A helical minibinder for Arp2/3 complex subunit 5

The target is subunit 5 of the actin-related protein 2/3 complex from an oomycete, or possibly one domain of that subunit.

Target sequence: MGEDENSIAEEVQSRNSNVKRLLSERKNEEAVKASLSNPPVSSKNDSMKILNTQSILAAITACNKGEMQRAIESLTLEEEDTLMKYLTKLLATPSQSSLILDWHTKLSVKAGMGCIMRALTDRKTV

Starting binder, 88 residues: SSLMKIDLFVRLLRQIFAKKSKKYDKKDVLKDYVKVLKELKKFVKKNEKNGEIDEKKLDEFMEKIKKKYSKYLGNYNLEEVLEEVAKQ

In silico complex, binder last:
């Protein structure tokens, strides 16, 4: 693993720890936003991509409906694009399809078709 | 598995509605896309048991969606296009 991969791995691990801390403090909306920073799109290490996906899943799973709505309303355009990519990846999960679809639907209302199209066509994959 | 087919169906819906948003009013396309997703969510919530859905019910639901939203979906053979999405 090269120096760039080591830096990415440290960042992903640090973000996962920060997300876990925020969730332990019941700061679920902040955990969602924190999970979306600097996704490891350039990494060739599938384990780090899986870990980051797990961070996002943990954060969105912890949110009730009010927290979900407030988190989505708080997202920047970049965070919307990132979350859309993760929700697409998470739809392949054997369970929680209803939760993932709820997040996807509400995000689609806010972010619009442009965000959906970018998530489908962007080569930088999460 | 039925969850795999749902994932493929959602991927298909995204591709078709995104393509149609270049032809139709984007606000109208988005509104209809959200309606399809809400119907899918309701269907999954009602019919999922232990992470699985009866294949026949899923096929019937997808055909219902195709008929109801024929403006976007009427020109597609769902079995063929889901197979094509699966190859991607």
């Amino acid at each position: 693993m090269g120096e760039d991969e080591n830096s990415i791995a440290e960042e992903v691990q640090s973000r996962n720890s920060n997300v876990k801390r925020l969730l332990s403090e019941r700061k679920n909306e902040e955990a969602v936003k924190a999970s979306l920073s600097n996704p490891p799109v350039s990494s060739k290490n599938d384990s780090m991509k899986i870990l980051n996906t797990q961070s996002i899943l943990a954060a969105i799973t912890a949110c009730n409906k009010g927290e979900m709505q407030r988190a989505i309303e708080s997202l920047t355009l970049e965070e919307e694009d990132t979350l859309m990519k993760y929700l697409t990846k998470l739809l392949a999960t054997p369970s929680q399809s209803s939760l993932i679809l709820d997040w996807h639907t509400k995000l689609s209302v806010k972010a619009g078709m442009g965000c959906i199209m970018r998530a489908l066509t962007d080569r930088k994959t999460v | 598995s039925s969850l795999m087919k749902i994932d493929l169906f959602v991927r298909l819906l995204r591709q078709i509605f995104a393509k149609k948003s270049k032809k139709y009013d984007k606000k109208d396309v988005l509104k209809d896309y959200v309606k399809v997703l809400k119907e899918l969510k309701k269907f999954v919530k009602k019919n999922e048991k232990n992470g699985e859905i009866d294949e026949k019910k899923l096929d019937e639901f997808m055909e219902k969606i195709k008929k109801k939203y024929s403006k976007y979906l009427g020109n597609y053979n769902l079995e063929e296009v889901l197979e094509e999405v699966a190859k991607q």

The site is mostly helical. It runs from target Leu91, Ala92 and the loop residue Pro94, past Leu101, Asp102, His104 and Thr105, to Met113, Ile116, Met117 and Leu120. The binder covers it with its first and second helices.

Every structure and every effect on binding described here is computed rather than measured. Each candidate carries mutations in the binder and is compared with the baseline, the best design up to that point.

1. L37Y weakens predicted binding. In the starting design, Leu37 of the second helix rests against target His104 and Thr105. The model cannot place the tyrosine variant reliably, so its contacts are unknown, but a longer, rigid ring may not fit where leucine does. Leu37 is kept.

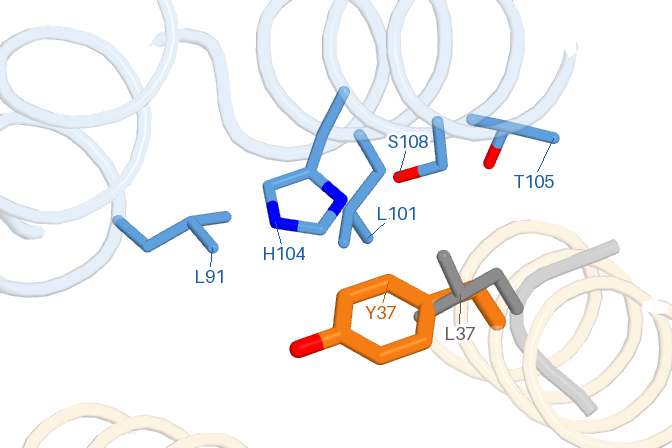
L37Y, with the old side chain in gray, the new one in orange and target residues, including His104 and Thr105, in blue. In every panel, a dashed line is a polar contact in that particular model; the description keeps to bonds found in a majority of the models.

2. R14M gives a much higher predicted affinity. Arg14, on the first helix, donates a hydrogen bond to target Thr88 and lies against His104, Ile116 and Leu120. Methionine gives up that bond but keeps the other three partners, while binder Arg11 gains contact with target Thr88 and binder Tyr33 with target Met113. Burying a charge in this largely nonpolar patch probably costs more than the hydrogen bond repays. This candidate becomes the baseline.

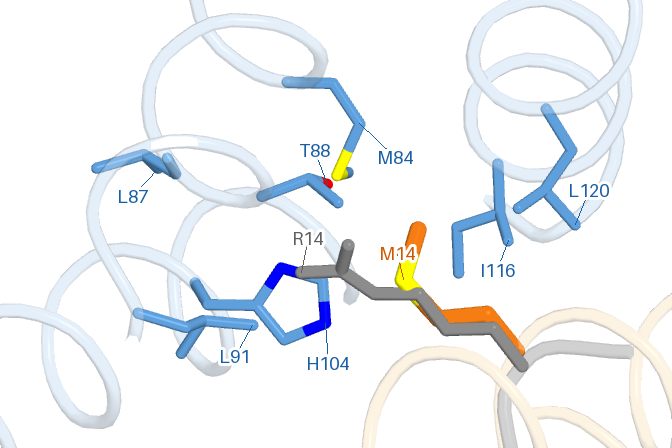
R14M among target Thr88, His104, Ile116 and Leu120.

3. With L3W + L30E + G51F, the binder is far less likely to bind, by the model. Trp3 still meets target Pro94, and Phe51, in a binder loop, reaches target Ser95. On the second helix, Leu30 covers target Ser108, Gly112 and Met113, whereas glutamate keeps only Met113 and forms a hydrogen bond to its backbone. Trading nonpolar cover for a charge is a plausible cause, although no mutation is tested separately. None is kept.

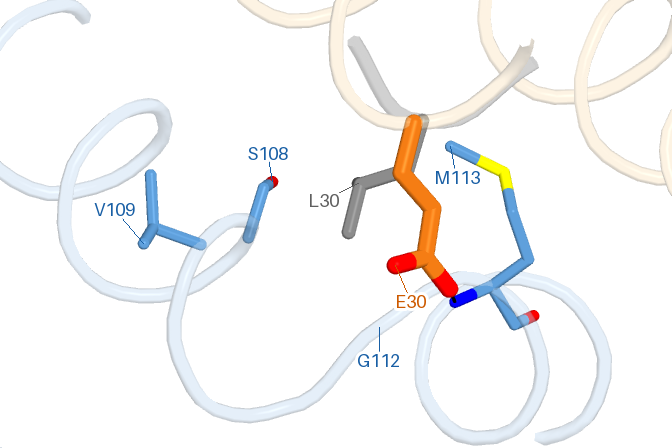
L30E beside target Ser108, Gly112 and Met113.

4. M14W makes predicted binding much weaker. Tryptophan retains methionine's contacts with target His104, Ile116 and Leu120, and adds both a contact with Thr88 and a hydrogen bond to His104. The contacts therefore do not explain the loss. The bulky indole may strain a fit that flexible methionine achieves easily, and Met14 stays.

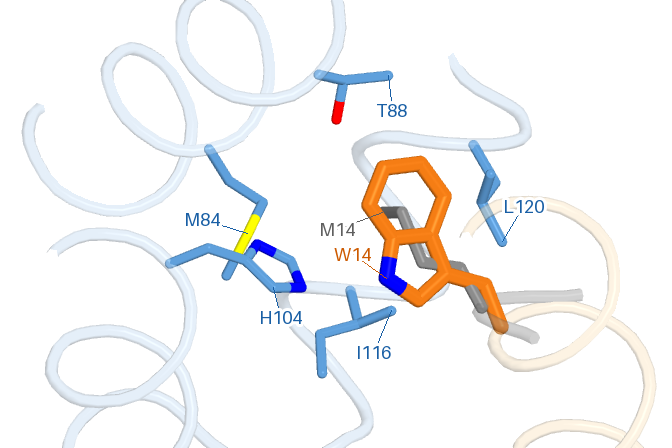
M14W with target Thr88, His104, Ile116 and Leu120.

5. Y33Q lowers predicted affinity sharply. Tyr33, on the second helix, forms a hydrogen bond to target His104 and lies against Met113 and Ile116. No dependable structure emerges for the glutamine variant. Its amide can form hydrogen bonds, but it presumably lacks the reach and broad surface needed to serve both roles.

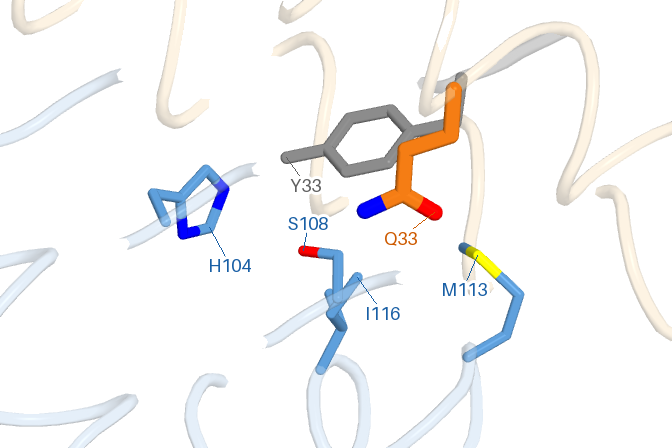
Y33Q overlaid on the baseline pose, near target His104, Met113 and Ile116.

6. Y33L also leaves predicted binding far weaker. Leucine cannot form the hydrogen bond to target His104 and only grazes Met113 and Ile116. The loss spreads, as binder Ala18 parts from target Met117 and binder Leu37 from target His104. Taken with the glutamine result, this suggests that neither polarity nor hydrophobicity alone can replace tyrosine, which remains in the baseline.

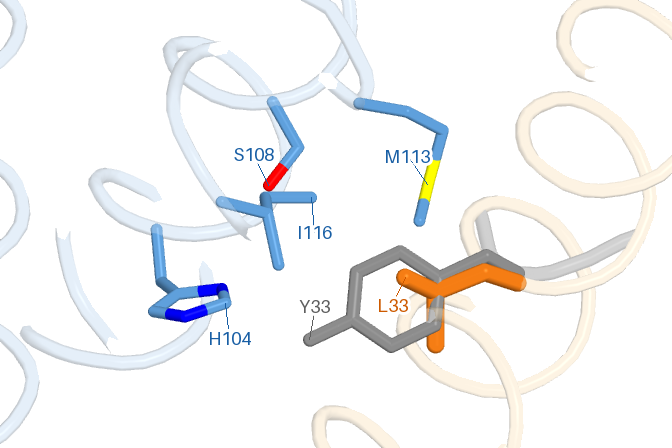
Y33L facing target His104, Ser108, Met113 and Ile116.

7. The candidate V29I + Y33G + L37A is much less likely to bind, by the model. All three positions lie on the second helix, where Val29 touches target Met113 and the other two share target His104. The variant's placement is too uncertain to interpret. Losing the tyrosine could be enough, given the single mutations there, but shortening Leu37 or altering Val29 may contribute.

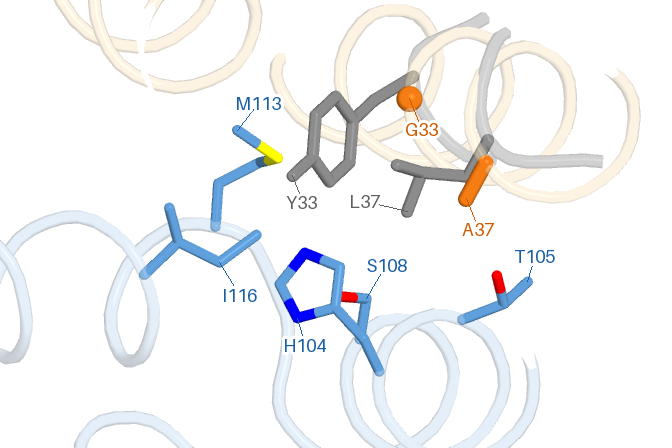
Y33G + L37A overlaid on the baseline pose, with target His104, Thr105, Met113 and Ile116.

8. For D7P + L37A + L40G, predicted affinity is far lower. Pro7, on the first helix, meets target Leu91 and Ser97, where aspartate makes only marginal contacts. On the second helix, however, Ala37 loses target His104 and scarcely reaches Thr105, and Gly40 all but loses target Leu101. Several first-helix contacts also rearrange. Both the missing nonpolar bulk and the tendency of proline and glycine to destabilize helices could be responsible, and the candidate is set aside.

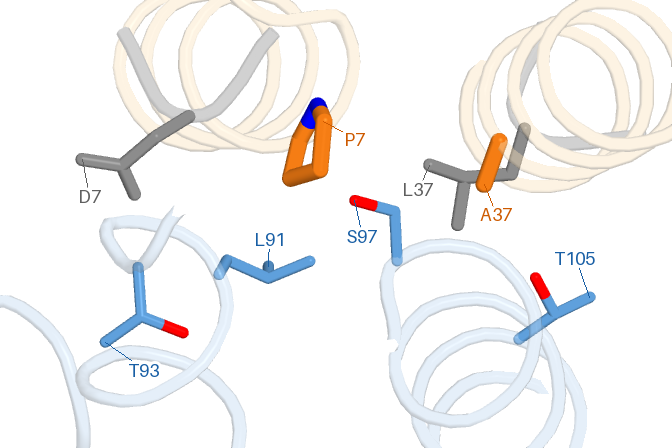
D7P + L37A near target Leu91, Ser97 and Thr105, with the baseline binder overlaid on the new pose.

9. Q15L leaves predicted binding about the same. Glutamine and leucine at this first-helix position both lean on target Leu120, and the more hydrophobic side chain finds no additional partner. The position appears to accept either chemistry, so Gln15 stays.

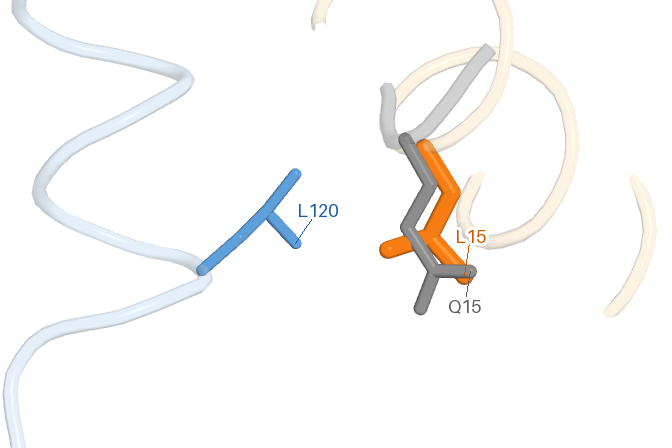
Q15L next to target Leu120.

10. After D7S, predicted affinity is essentially unchanged. Asp7 only brushes target Thr88, Leu91 and Ala92, while serine forms a hydrogen bond to the Leu91 backbone. Contact with target Thr88 passes from binder Arg11 to Met14. The new bond may simply replace one made to water, with little net gain, and the mutation is not carried forward.

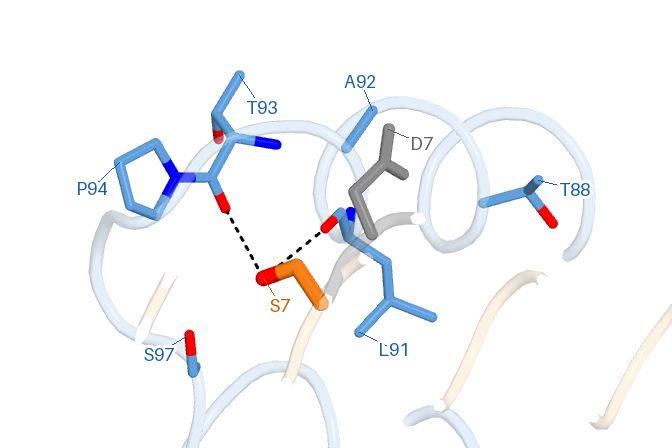
D7S beside target Thr88, Leu91 and Ala92.

11. V10F + K41Y + E48L greatly weakens predicted binding. In the baseline, first-helix Val10 contacts target Leu91, and second-helix Lys41 lies along target Leu101 and forms a salt bridge with Asp102. Glu48, in a binder loop, skims the target near Pro94. The model finds no convincing arrangement for the variant. Losing the salt bridge and crowding the interface with two rings are possible causes that cannot be separated here.

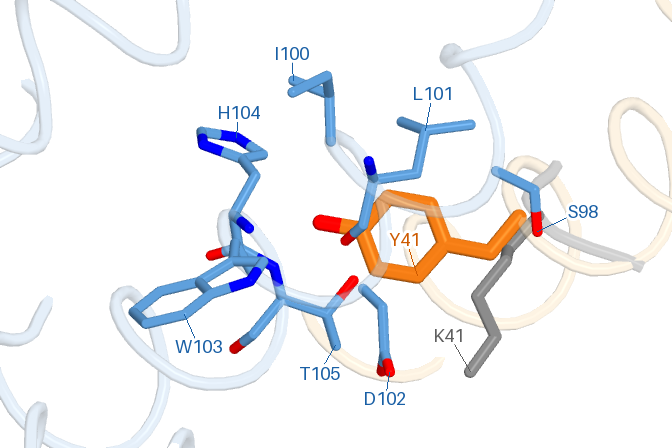
K41Y overlaid on the baseline pose, near target Ser98, Leu101 and Asp102.

12. With M14H + L40I + K41N, predicted affinity is lower. His14 touches target Thr88, Ile116 and Leu120 but not His104, and Ile40 makes only slight contact with target Leu101. Asn41 keeps Leu101 and exchanges the salt bridge to target Asp102 for a hydrogen bond to Ser98. Any of these changes could contribute, and the new bond evidently does not offset them. The baseline stands.

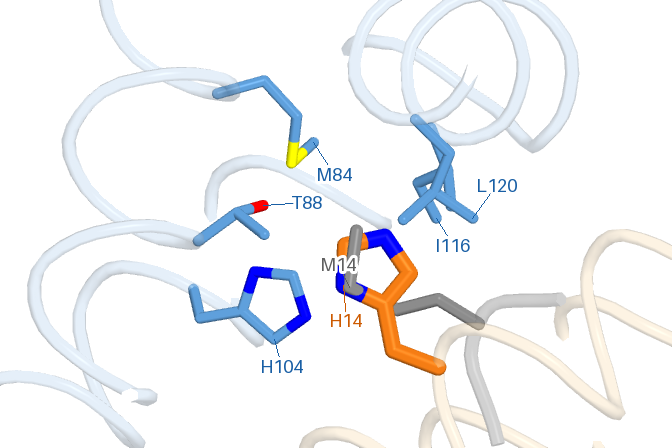
M14H among target Thr88, His104, Ile116 and Leu120.

13. F17V + Y33R + L37G makes binding far less likely, by the model, and the variant's contacts cannot be assigned reliably. Phe17, on the first helix, has only a glancing contact with target Met113. The other mutations remove both second-helix side chains that meet target His104, and introduce a charge where tyrosine faces nonpolar residues. Earlier losses at positions 33 and 37 make these the likelier causes.

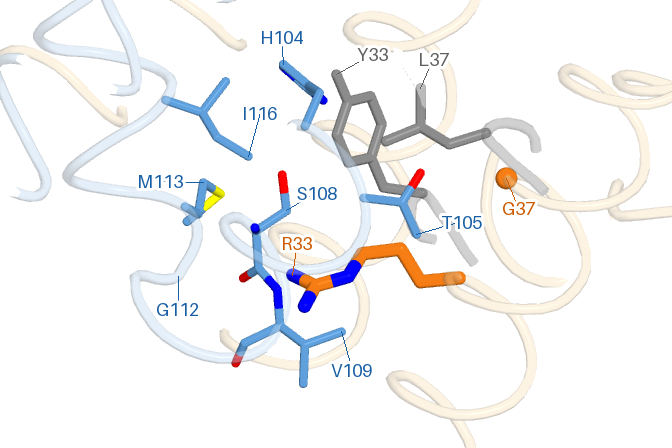
Y33R + L37G with target His104, Thr105, Met113 and Ile116.

14. The combination F17Q + K19L + L40I gives much weaker predicted binding. Binder Phe17 and Lys19 hardly reach target Met113 and Met117, respectively, while binder Leu40 rests on target Leu101. With no trustworthy structure for the variant, the contacts do not account for so large a loss. Phe17 may support the binder's own fold, or isoleucine, which branches close to the backbone, may fit poorly at position 40.

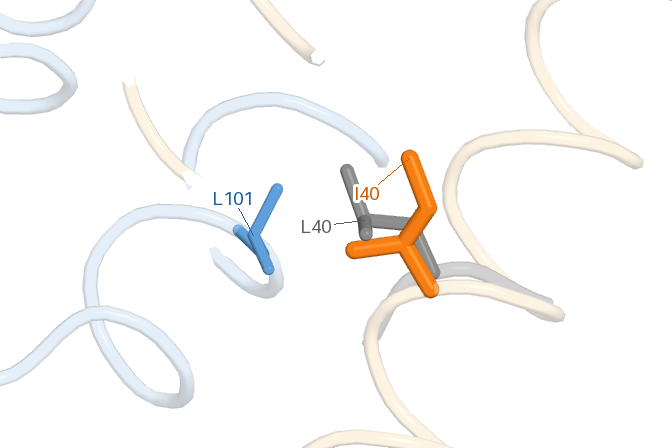
L40I opposite target Leu101.

15. L3H + D7A + K26E strengthens predicted binding. His3 keeps leucine's contact with target Pro94, and Ala7 settles against target Leu91 and Ala92, which aspartate only grazes. On the second helix, Glu26 makes fuller contact with target Met113 than lysine does. A closer fit at both ends of the site may explain the gain, although no single mutation can be credited. All three enter the baseline.

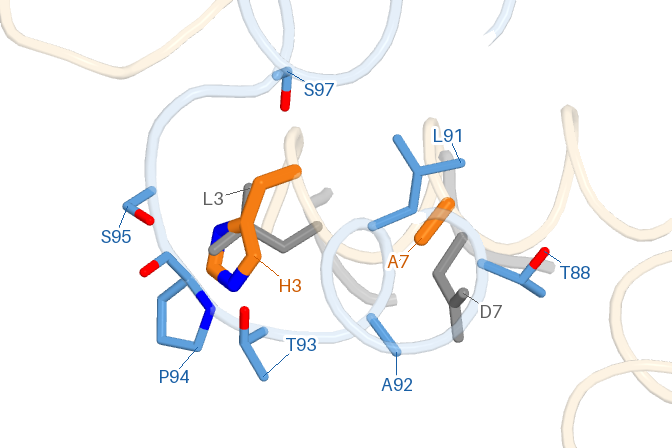
L3H + D7A beside target Leu91, Ala92 and Pro94.

16. K45R has no appreciable effect on predicted affinity. Either side chain at this second-helix position sits at the fringe of the interface, just within reach of target Ser98. Charge and contacts are both conserved, and Lys45 is retained.

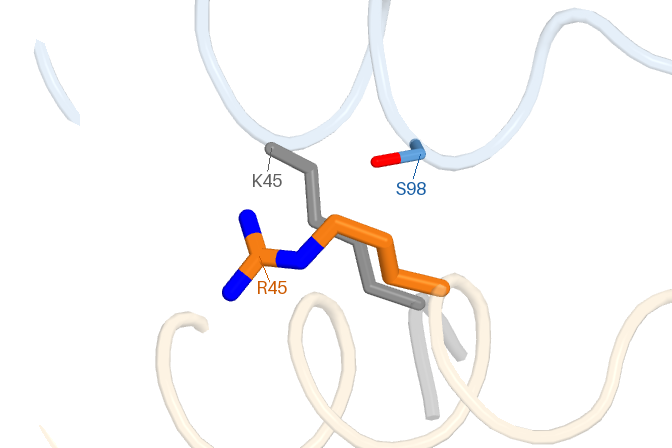
K45R near target Ser98.

17. With A7S, the binder is about as likely to bind as before, by the model. Serine keeps alanine's contacts with target Leu91 and Ala92, and binder Tyr33 adds close contact with target His104. Ala7 stays. Because serine matches aspartate in one baseline and alanine in the next, D7A alone may not explain the gain in candidate 15.

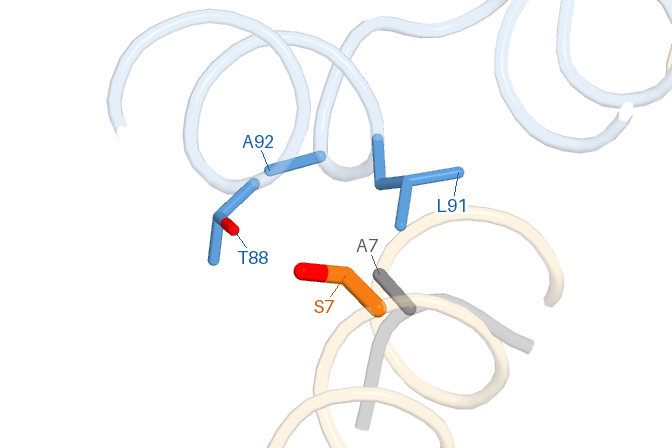
A7S with target Thr88, Leu91 and Ala92.

The best design is candidate 15, which carries L3H + D7A + R14M + K26E. Its predicted binding is much stronger than that of the starting design, and its interface is modelled with confidence.

Final sequence: SSHMKIALFVRLLMQIFAKKSKKYDEKDVLKDYVKVLKELKKFVKKNEKNGEIDEKKLDEFMEKIKKKYSKYLGNYNLEEVLEEVAKQ

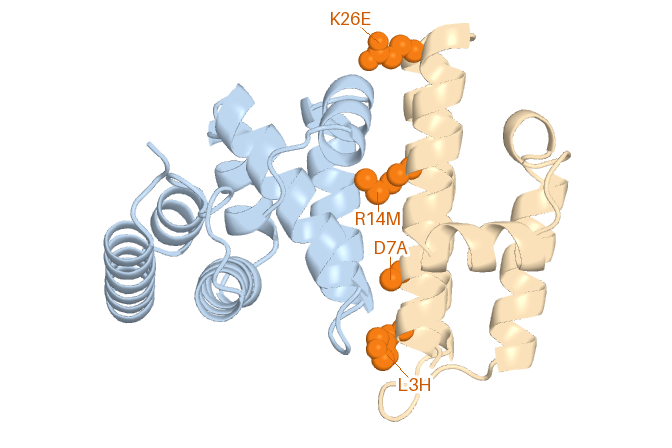
The final complex, with the target in pale blue, the binder in pale orange and the side chains that differ from the start as orange spheres.

The predictions favor a binder that covers target His104 and the neighboring nonpolar surface from both helices. Binder position 14 does best with flexible, uncharged methionine against target Ile116 and Leu120; arginine and tryptophan fare much worse despite their hydrogen bonds. Position 33 favors tyrosine, which links a hydrogen bond to target His104 with cover for Met113 and Ile116. Position 37 prefers leucine to the larger tyrosine.

Combined mutations give less direct support for keeping binder Val10, Leu30 and Leu40, along with Lys41 and its salt bridge to target Asp102. Binder positions 7, 15 and 45 tolerate modest changes, with alanine or serine fitting at 7. The predictions argue against placing charge on the central nonpolar surface, forcing large rings into aliphatic positions, and introducing glycine or proline along the contact helices.